# Fitting a minibinder to the helix and strands of Enterococcus QueD

On one helix of QueD sits an isoleucine, a greasy side chain with serines on one side and a lysine on the other. Loops and strands lie nearby. This patch of 6-carboxytetrahydropterin synthase QueD, from an unclassified Enterococcus, was the site for a 78-residue minibinder. Every structure and outcome here was computed, and none was measured.

Target sequence: MIITKIFQFDMAHMLDGHDGKCRNLHGHTYKLKTGIKGELIQKGPQKGMVMDYGEIKDIVNENILSKMDHAYIFDKNSNVESEISSILIKNNQKVYCFDERTTAENLSKHIYKILKGKIPNLIFVEVFETPSSSAYFGDYNE

Starting binder: GKYYPYSDSQIEFMILVGKEYAKDLYEKYAKKGKKVYISDEEVEKIVLRRAEEVKDTQTAVMKEVFKELEEIAERRAQ

In silico complex, binder last:
């Protein structure tokens, strides 16, 4: 059985060195879809569930949304992205330091790694930059 | 990790910004005819200590770092 839960958060970024429009500072309303695989719980107050949705919500809020929502996410290895982040953080604006390009692919891997450490039965995440564009990362052999 | 909940890259960035802020303070007081220096080693210790205490967003950590650096600068300017 696979259950899913979807979250939403806003971030601004740029892809320094990109040869298209994404090199310019811009924002997305991201969607994060989490997938958890498991057997139904047989006893107790969570009987008939794979995992309580409230528990998934609390973990994702604490580890992902509280850190990333309404943040400027940037590649530490980019001088221009780091200079912008320095200005923002000095003016009490929310930032999130990343150590590679802030592509949906890299975000999905990063979020999966964090959440997998908290939800052992997590099998995938899917990060949508737009309603029609996403990156999917997880265990494909399940 | 060593600096949970922060990555090494996040700690490095916070230290970098702390050093920049200390330089900004030096320049601010220099315009008033005062020499207020906070060493790189002092900044690093403050960042690491506040990161351990706050355990929140990088911005929340740096808010406390900046406040402490400003207090040090004010005392050294007297």
């Amino acid at each position: 059985m696979i259950i899913t839960k979807i979250f939403q958060f806003d971030m601004a970024h740029m892809l320094d060195g990109h040869d298209g429009k994404c090199r310019n500072l811009h924002g997305h309303t991201y969607k994060l879809k989490t997938g958890i695989k498991g057997e139904l719980i047989q006893k107790g107050p969570q009987k008939g569930m794979v995992m309580d949705y409230g528990e998934i919500k609390d973990i994702v809020n604490e580890n992902i949304l509280s850190k990333m929502d309404h943040a400027y996410i940037f590649d530490k290895n980019s001088n221009v992205e780091s200079e912008i982040s320095s200005i923002l953080i000095k003016n009490n604006q929310k930032v999130y330091c990343f150590d590679e390009r802030t592509t949906a692919e890299n975000l999905s891997k990063h979020i999966y790694k964090i959440l997998k450490g908290k939800i052992p039965n997590l099998i995938f995440v899917e990060v949508f930059e737009t309603p029609s564009s996403s990156a999917y990362f997880g265990d494909y052999n399940e | 990790g060593k600096y949970y909940p922060y990555s090494d890259s996040q700690i490095e960035f916070m230290i970098l910004v702390g050093k920049e802020y200390a330089k900004d303070l030096y320049e601010k007081y220099a315009k008033k005819g005062k020499k207020v220096y906070i060493s790189d080693e002092e900044v690093e210790k403050i960042v690491l200590r506040r990161a351990e205490e706050v355990k929140d967003t990088q911005t929340a950590v740096m808010k406390e770092v900046f406040k402490e650096l400003e207090e040090i600068a004010e005392r050294r300017a007297q």

In the starting model, the binder's first and third helices both touched that isoleucine, the target's Ile89. Each mutant carried one change to the binder and was compared with the baseline, the best design up to that point.

## Around the target's Ile89 and Lys90

As a result of changing Glu20 to Tyr, predicted affinity decreased. From the binder's first helix, the glutamate had made a hydrogen bond to the target's Ser86 and a salt bridge with Lys90. The mutant could not be placed with confidence. Tyrosine has no negative charge to offer the lysine, which may explain the loss.

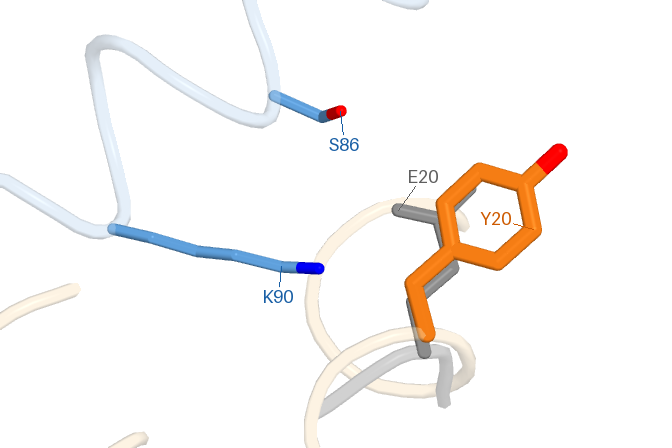
Glu20 to Tyr beside Ser86 and Lys90, with the old side chain in gray, the new one in orange and the target's residues in blue. Each close-up shows one of several predicted models, with close polar atoms joined by dashes; the discussion ignores those that don't recur across predictions.

With Lys63 changed to Gln, the binder outperformed the baseline in the prediction. The lysine, on the third helix, had only grazed the target's Asn92. Glutamine rested against Asn92 and hydrogen-bonded to the backbone of Ile89, so a shorter, neutral amide seems to suit the end of this target helix. Elsewhere, the binder's Ser9 gained a hydrogen bond to the target's Asp99, and its Val17 lost touch with Lys90. This mutant became the baseline.

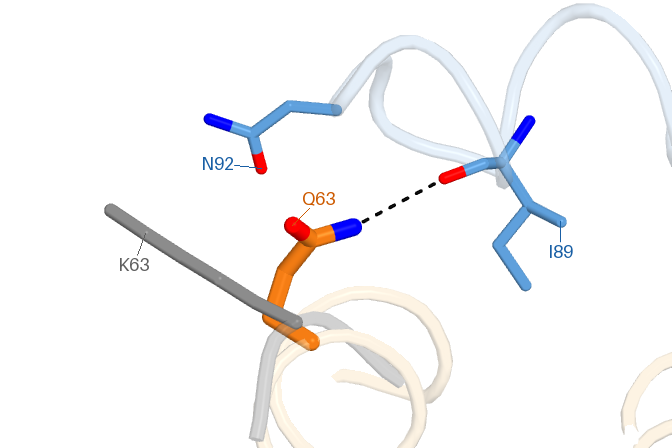
Lys63 to Gln, with the target's Ile89 and Asn92.

Phe66 to Lys was a large predicted regression. The ring, also on the third helix, had lain against the target's Ile89 and Lys90, and no reliable pose emerged without it. The change probably removed a hydrophobic cover while putting one positive charge beside another.

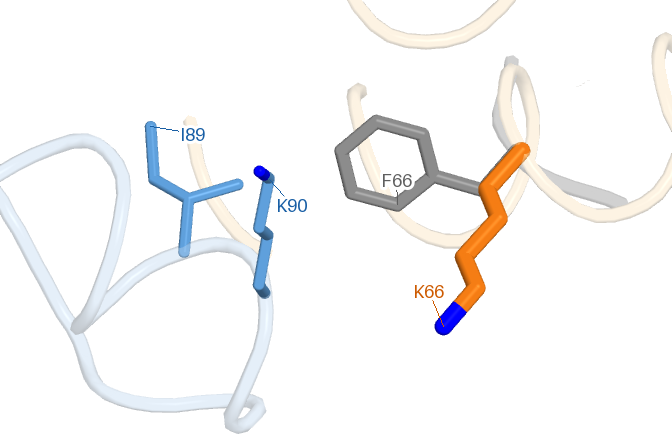
Phe66 to Lys, with the target's Ile89 and Lys90.

## The start of the binder's third helix

Changing Thr57 to Glu lowered predicted affinity. This loop threonine had brushed the target's Ser66, Lys67 and Lys94. Glutamate leaned on both lysines but formed a salt bridge with neither. The contacts do not clearly account for the decline.

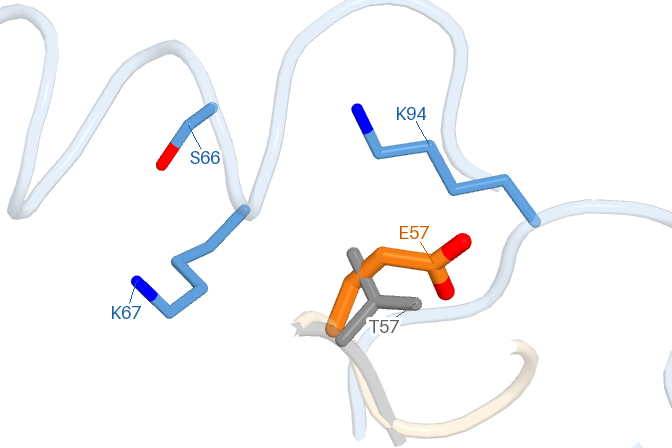
Thr57 to Glu, with the target's Ser66, Lys67 and Lys94.

With Gln58 changed to Trp, the modelled binder fell far below the baseline. Glutamine had hydrogen-bonded to the backbone of Cys97, on a target strand, whereas the mutant's position on the target was uncertain. A broad, rigid ring system may be too hard to accommodate here.

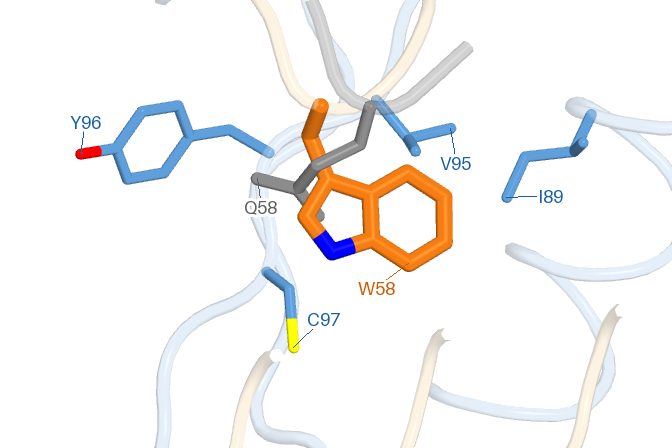
Gln58 to Trp, with the target's Ile89, Val95, Tyr96 and Cys97.

Thr59 to Tyr came out as a large regression in the prediction. Threonine had nestled against the target's Ile89, Asn92 and Gln93, with hydrogen bonds to the backbone of Gln93 and Val95. The mutant found no convincing pose. Tyrosine also has a hydroxyl, but carries it much farther out, on a ring that probably cannot fit this close to the target's main chain.

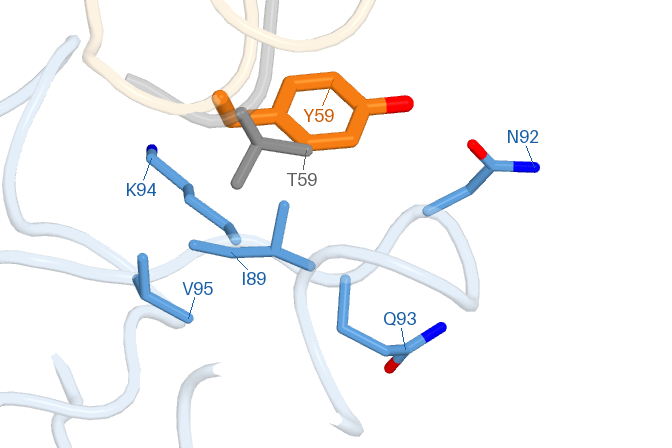
Thr59 to Tyr, with the target's Ile89 and the stretch from Asn92 to Val95.

As a result of changing Gln58 to Met, predicted affinity increased. Methionine gave up the hydrogen bond to the target's Cys97 backbone and instead lay along Val95, Tyr96 and Cys97, while the binder's Thr57 settled against Lys94. A slim, flexible, nonpolar chain can plausibly follow this strand where tryptophan could not. The new baseline carried both Gln63 and Met58.

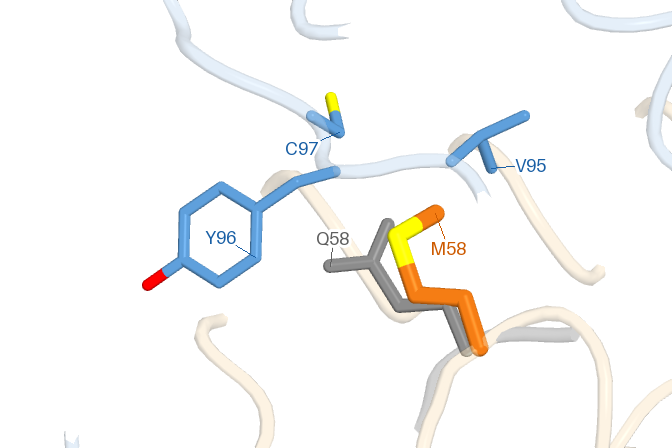
Gln58 to Met, with the target's Val95, Tyr96 and Cys97.

## The target's Phe74 and Lys67

With Phe13 changed to Arg, the binder was predicted to underperform the baseline. From the first helix, phenylalanine had touched the target's Phe74, Ser82, Ser85, Ile89 and Cys97. Arginine kept Phe74 and Ser82, adding a hydrogen bond to the latter, but let go of the rest. The target's Lys76 also traded its salt bridge with the binder's Glu12 for a hydrogen bond with Ser9. The new polar contacts apparently did not make up for the lost ring.

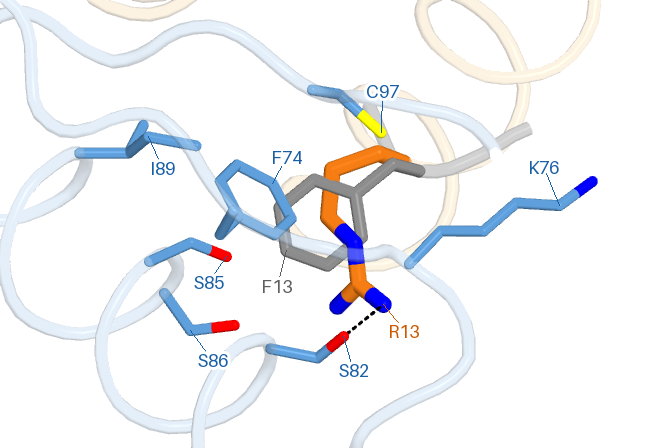
Phe13 to Arg, with target residues including Phe74, Ser82, Ile89 and Cys97.

Lys55 to Asp was a computed step down from the baseline. The loop lysine had hardly reached the target's Lys67, and aspartate formed a salt bridge with it. However, the binder's Tyr4 lost hydrogen bonds to the target's Asn63 and Lys118, and its Gln10 lost one to the Cys97 backbone. The new charge pair may have come at the cost of the fit elsewhere.

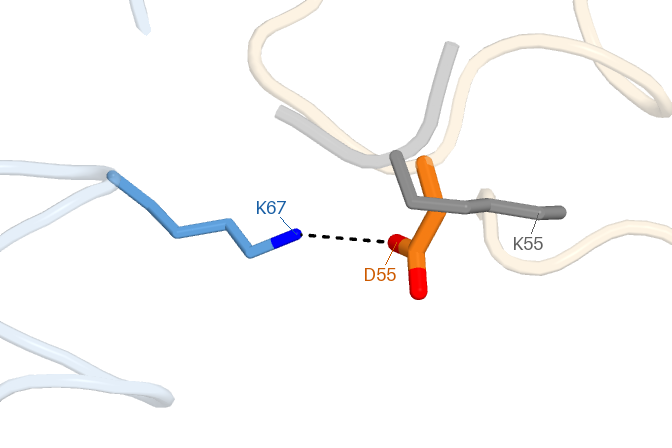
Lys55 to Asp, with the target's Lys67.

## Facing the target's Ser86

Changing Val17 to Leu cut predicted affinity sharply. Valine, on the first helix, had sat against the target's Ile89, while the larger leucine only skimmed Ile89 and Ser86. The binder's Phe13 lost Ser85 and picked up Lys76, and its Ser9 lost both the contact with Lys76 and the hydrogen bond to Asp99. The extra bulk may have nudged the helix out of place.

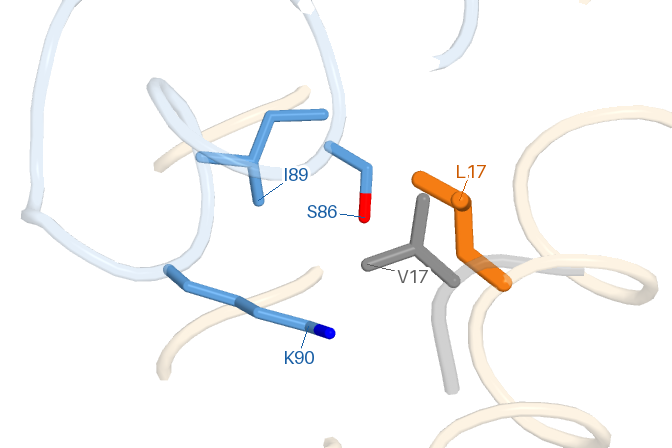
Val17 to Leu, with the target's Ser86, Ile89 and Lys90.

When Glu20 to Tyr was tried again, now alongside Gln63 and Met58, the modelled binder did far worse than the baseline. Once more, a glutamate bonded to the target's Ser86 and Lys90 gave way to a mutant with no dependable pose.

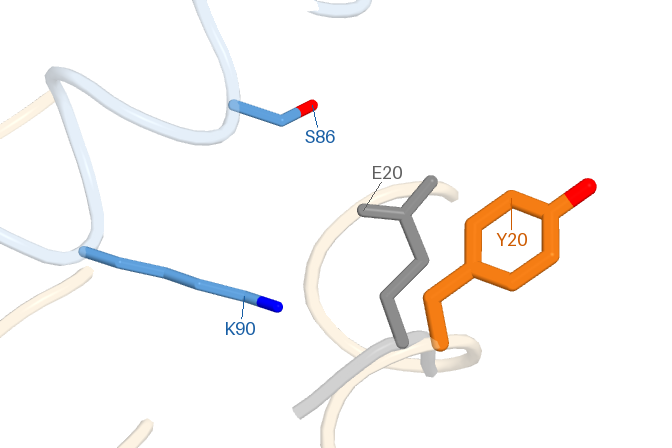
Glu20 to Tyr on the later baseline, with the target's Ser86 and Lys90.

Val17 to Met was a large predicted setback. Methionine kept the contact with the target's Ile89 and added Ser86, but its neighbours suffered. The binder's Phe13 came away from Ser85 and Ile89, and Glu20 lost its hydrogen bond to Ser86. As with leucine, a longer side chain seems to have disturbed the contacts around it.

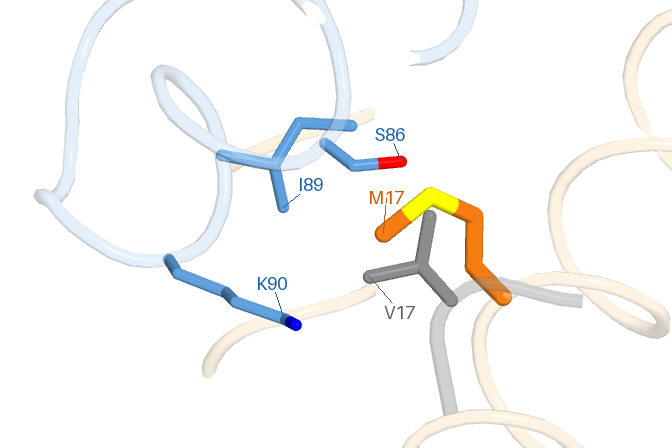
Val17 to Met, with the target's Ser86, Ile89 and Lys90.

As a result of changing Glu20 to Ala, computed affinity dropped steeply. The bonds to the target's Ser86 and Lys90 disappeared, and alanine made no lasting contact of its own. Since small and large replacements both fared poorly, the carboxylate itself is probably what counts.

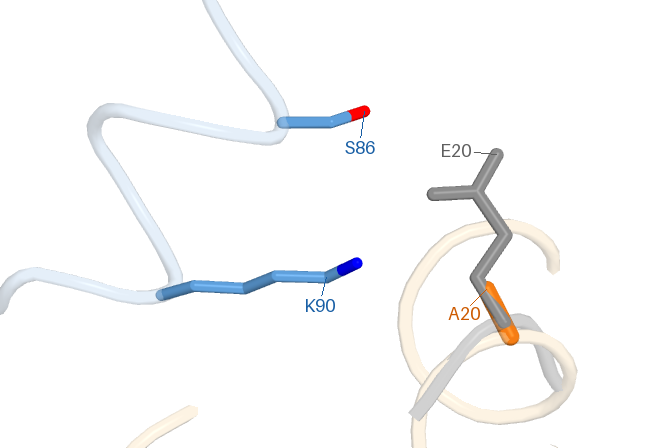
Glu20 to Ala, with the target's Ser86 and Lys90.

## Along the binder's first helix

With Gln10 changed to Leu, the binder trailed the baseline by a wide predicted margin. Glutamine had touched the target's Cys97 and hydrogen-bonded to its backbone, and the mutant could not be confidently positioned. Leucine's side chain cannot make that bond, so it may have left a polar backbone group without a partner.

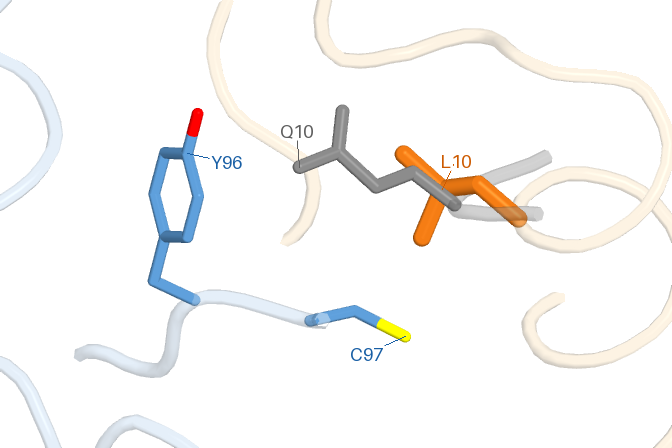
Gln10 to Leu, with the target's Tyr96 and Cys97.

Val17 to Ser was a large regression in the modelling. Valine had rested on the target's Ile89, but the serine mutant yielded no trustworthy pose. Serine is smaller and polar, so bulk cannot be the whole story at this position. Taken with leucine and methionine, it suggests a need for something both compact and hydrophobic.

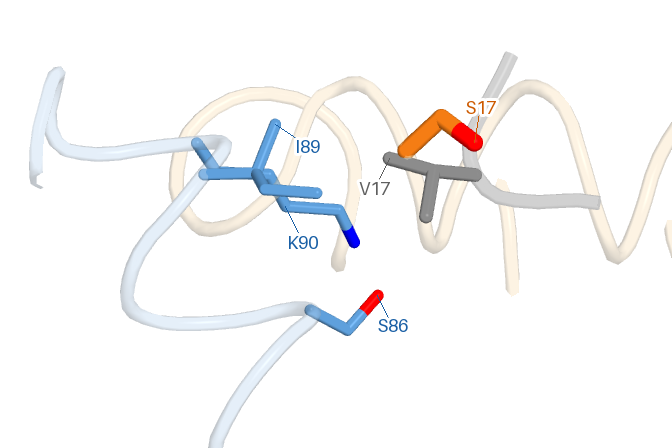
Val17 to Ser, laid onto the earlier design's pose, with the target's Ser86, Ile89 and Lys90.

After Glu12 was changed to Asp, predicted affinity held about level. The shorter acid lost the salt bridge with the target's Lys76 and found no steady replacement, so that charge pair appears to contribute little. The baseline kept Glu12.

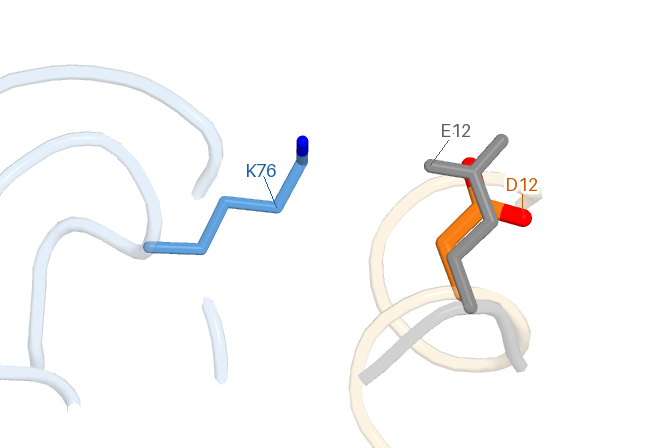
Glu12 to Asp, with the target's Lys76.

With Phe13 changed to Trp, the binder was predicted to outperform the baseline. Tryptophan kept the target's Phe74, Ser85, Ile89 and Cys97, left Ser82, and reached Lys76, Ser86 and Val95. The binder's Thr59 pressed on Ile89, although Val17 lost Ile89, Thr57 lost Lys94 and Met58 lost Val95. The larger ring system seems to fill the space between the target's helix and strands more fully than phenylalanine or arginine. This change was kept.

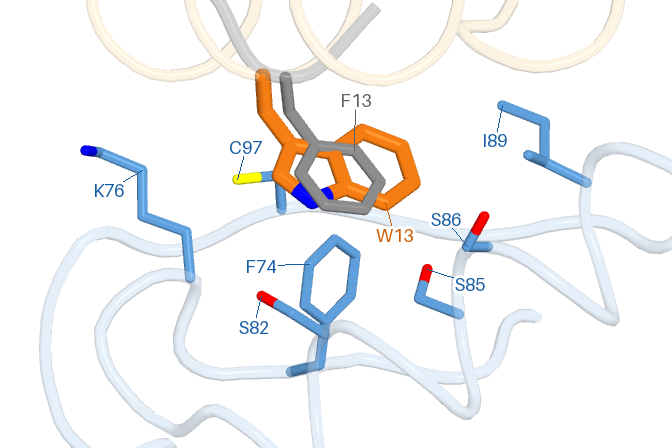
Phe13 to Trp, with target residues including Phe74, Lys76, Ser86, Ile89 and Cys97.

## The interface as a whole

The best design combined Lys63 to Gln, Gln58 to Met and Phe13 to Trp. It was predicted to be far better than the starting binder, with a confidently modelled interface.

Final binder: GKYYPYSDSQIEWMILVGKEYAKDLYEKYAKKGKKVYISDEEVEKIVLRRAEEVKDTMTAVMQEVFKELEEIAERRAQ

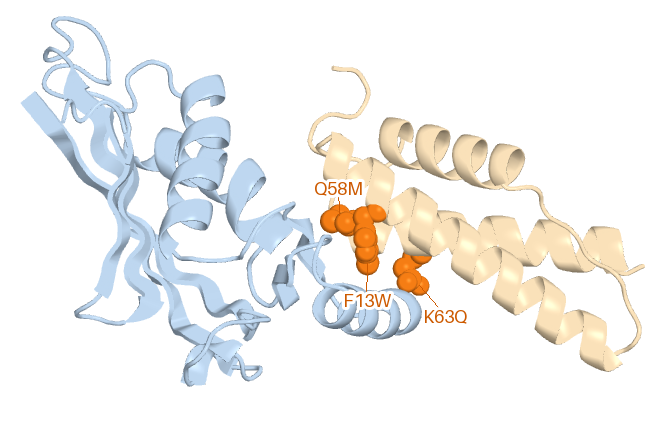
The final complex, with the target in pale blue, the binder in pale orange and the side chains that differ from the start as orange spheres.

The predictions favor a hydrophobic centre around the target's Ile89 and neighbouring strands. On the binder, that means a large aromatic at position 13, phenylalanine at 66 and a flexible methionine at 58 along Tyr96 and Cys97. Valine was preferred over every substitute at 17, although that was tested before Trp13 arrived and its contact with Ile89 faded.

Around that centre, the models favor well-placed polar groups. The binder's Glu20 pairs with the target's Ser86 and Lys90, while Gln10, Thr59 and Gln63 hydrogen-bond to the target's backbone at Cys97, at Gln93 and Val95, and at Ile89, respectively.

They disfavor bulky rings at binder positions 58 and 59, positive charges in place of the aromatics at 13 and 66, and the loss of either the acid at 20 or the amide at 10. Nor is every target lysine worth chasing: acids at 55 and 57 lowered predicted affinity, and the salt bridge to Lys76 appeared dispensable.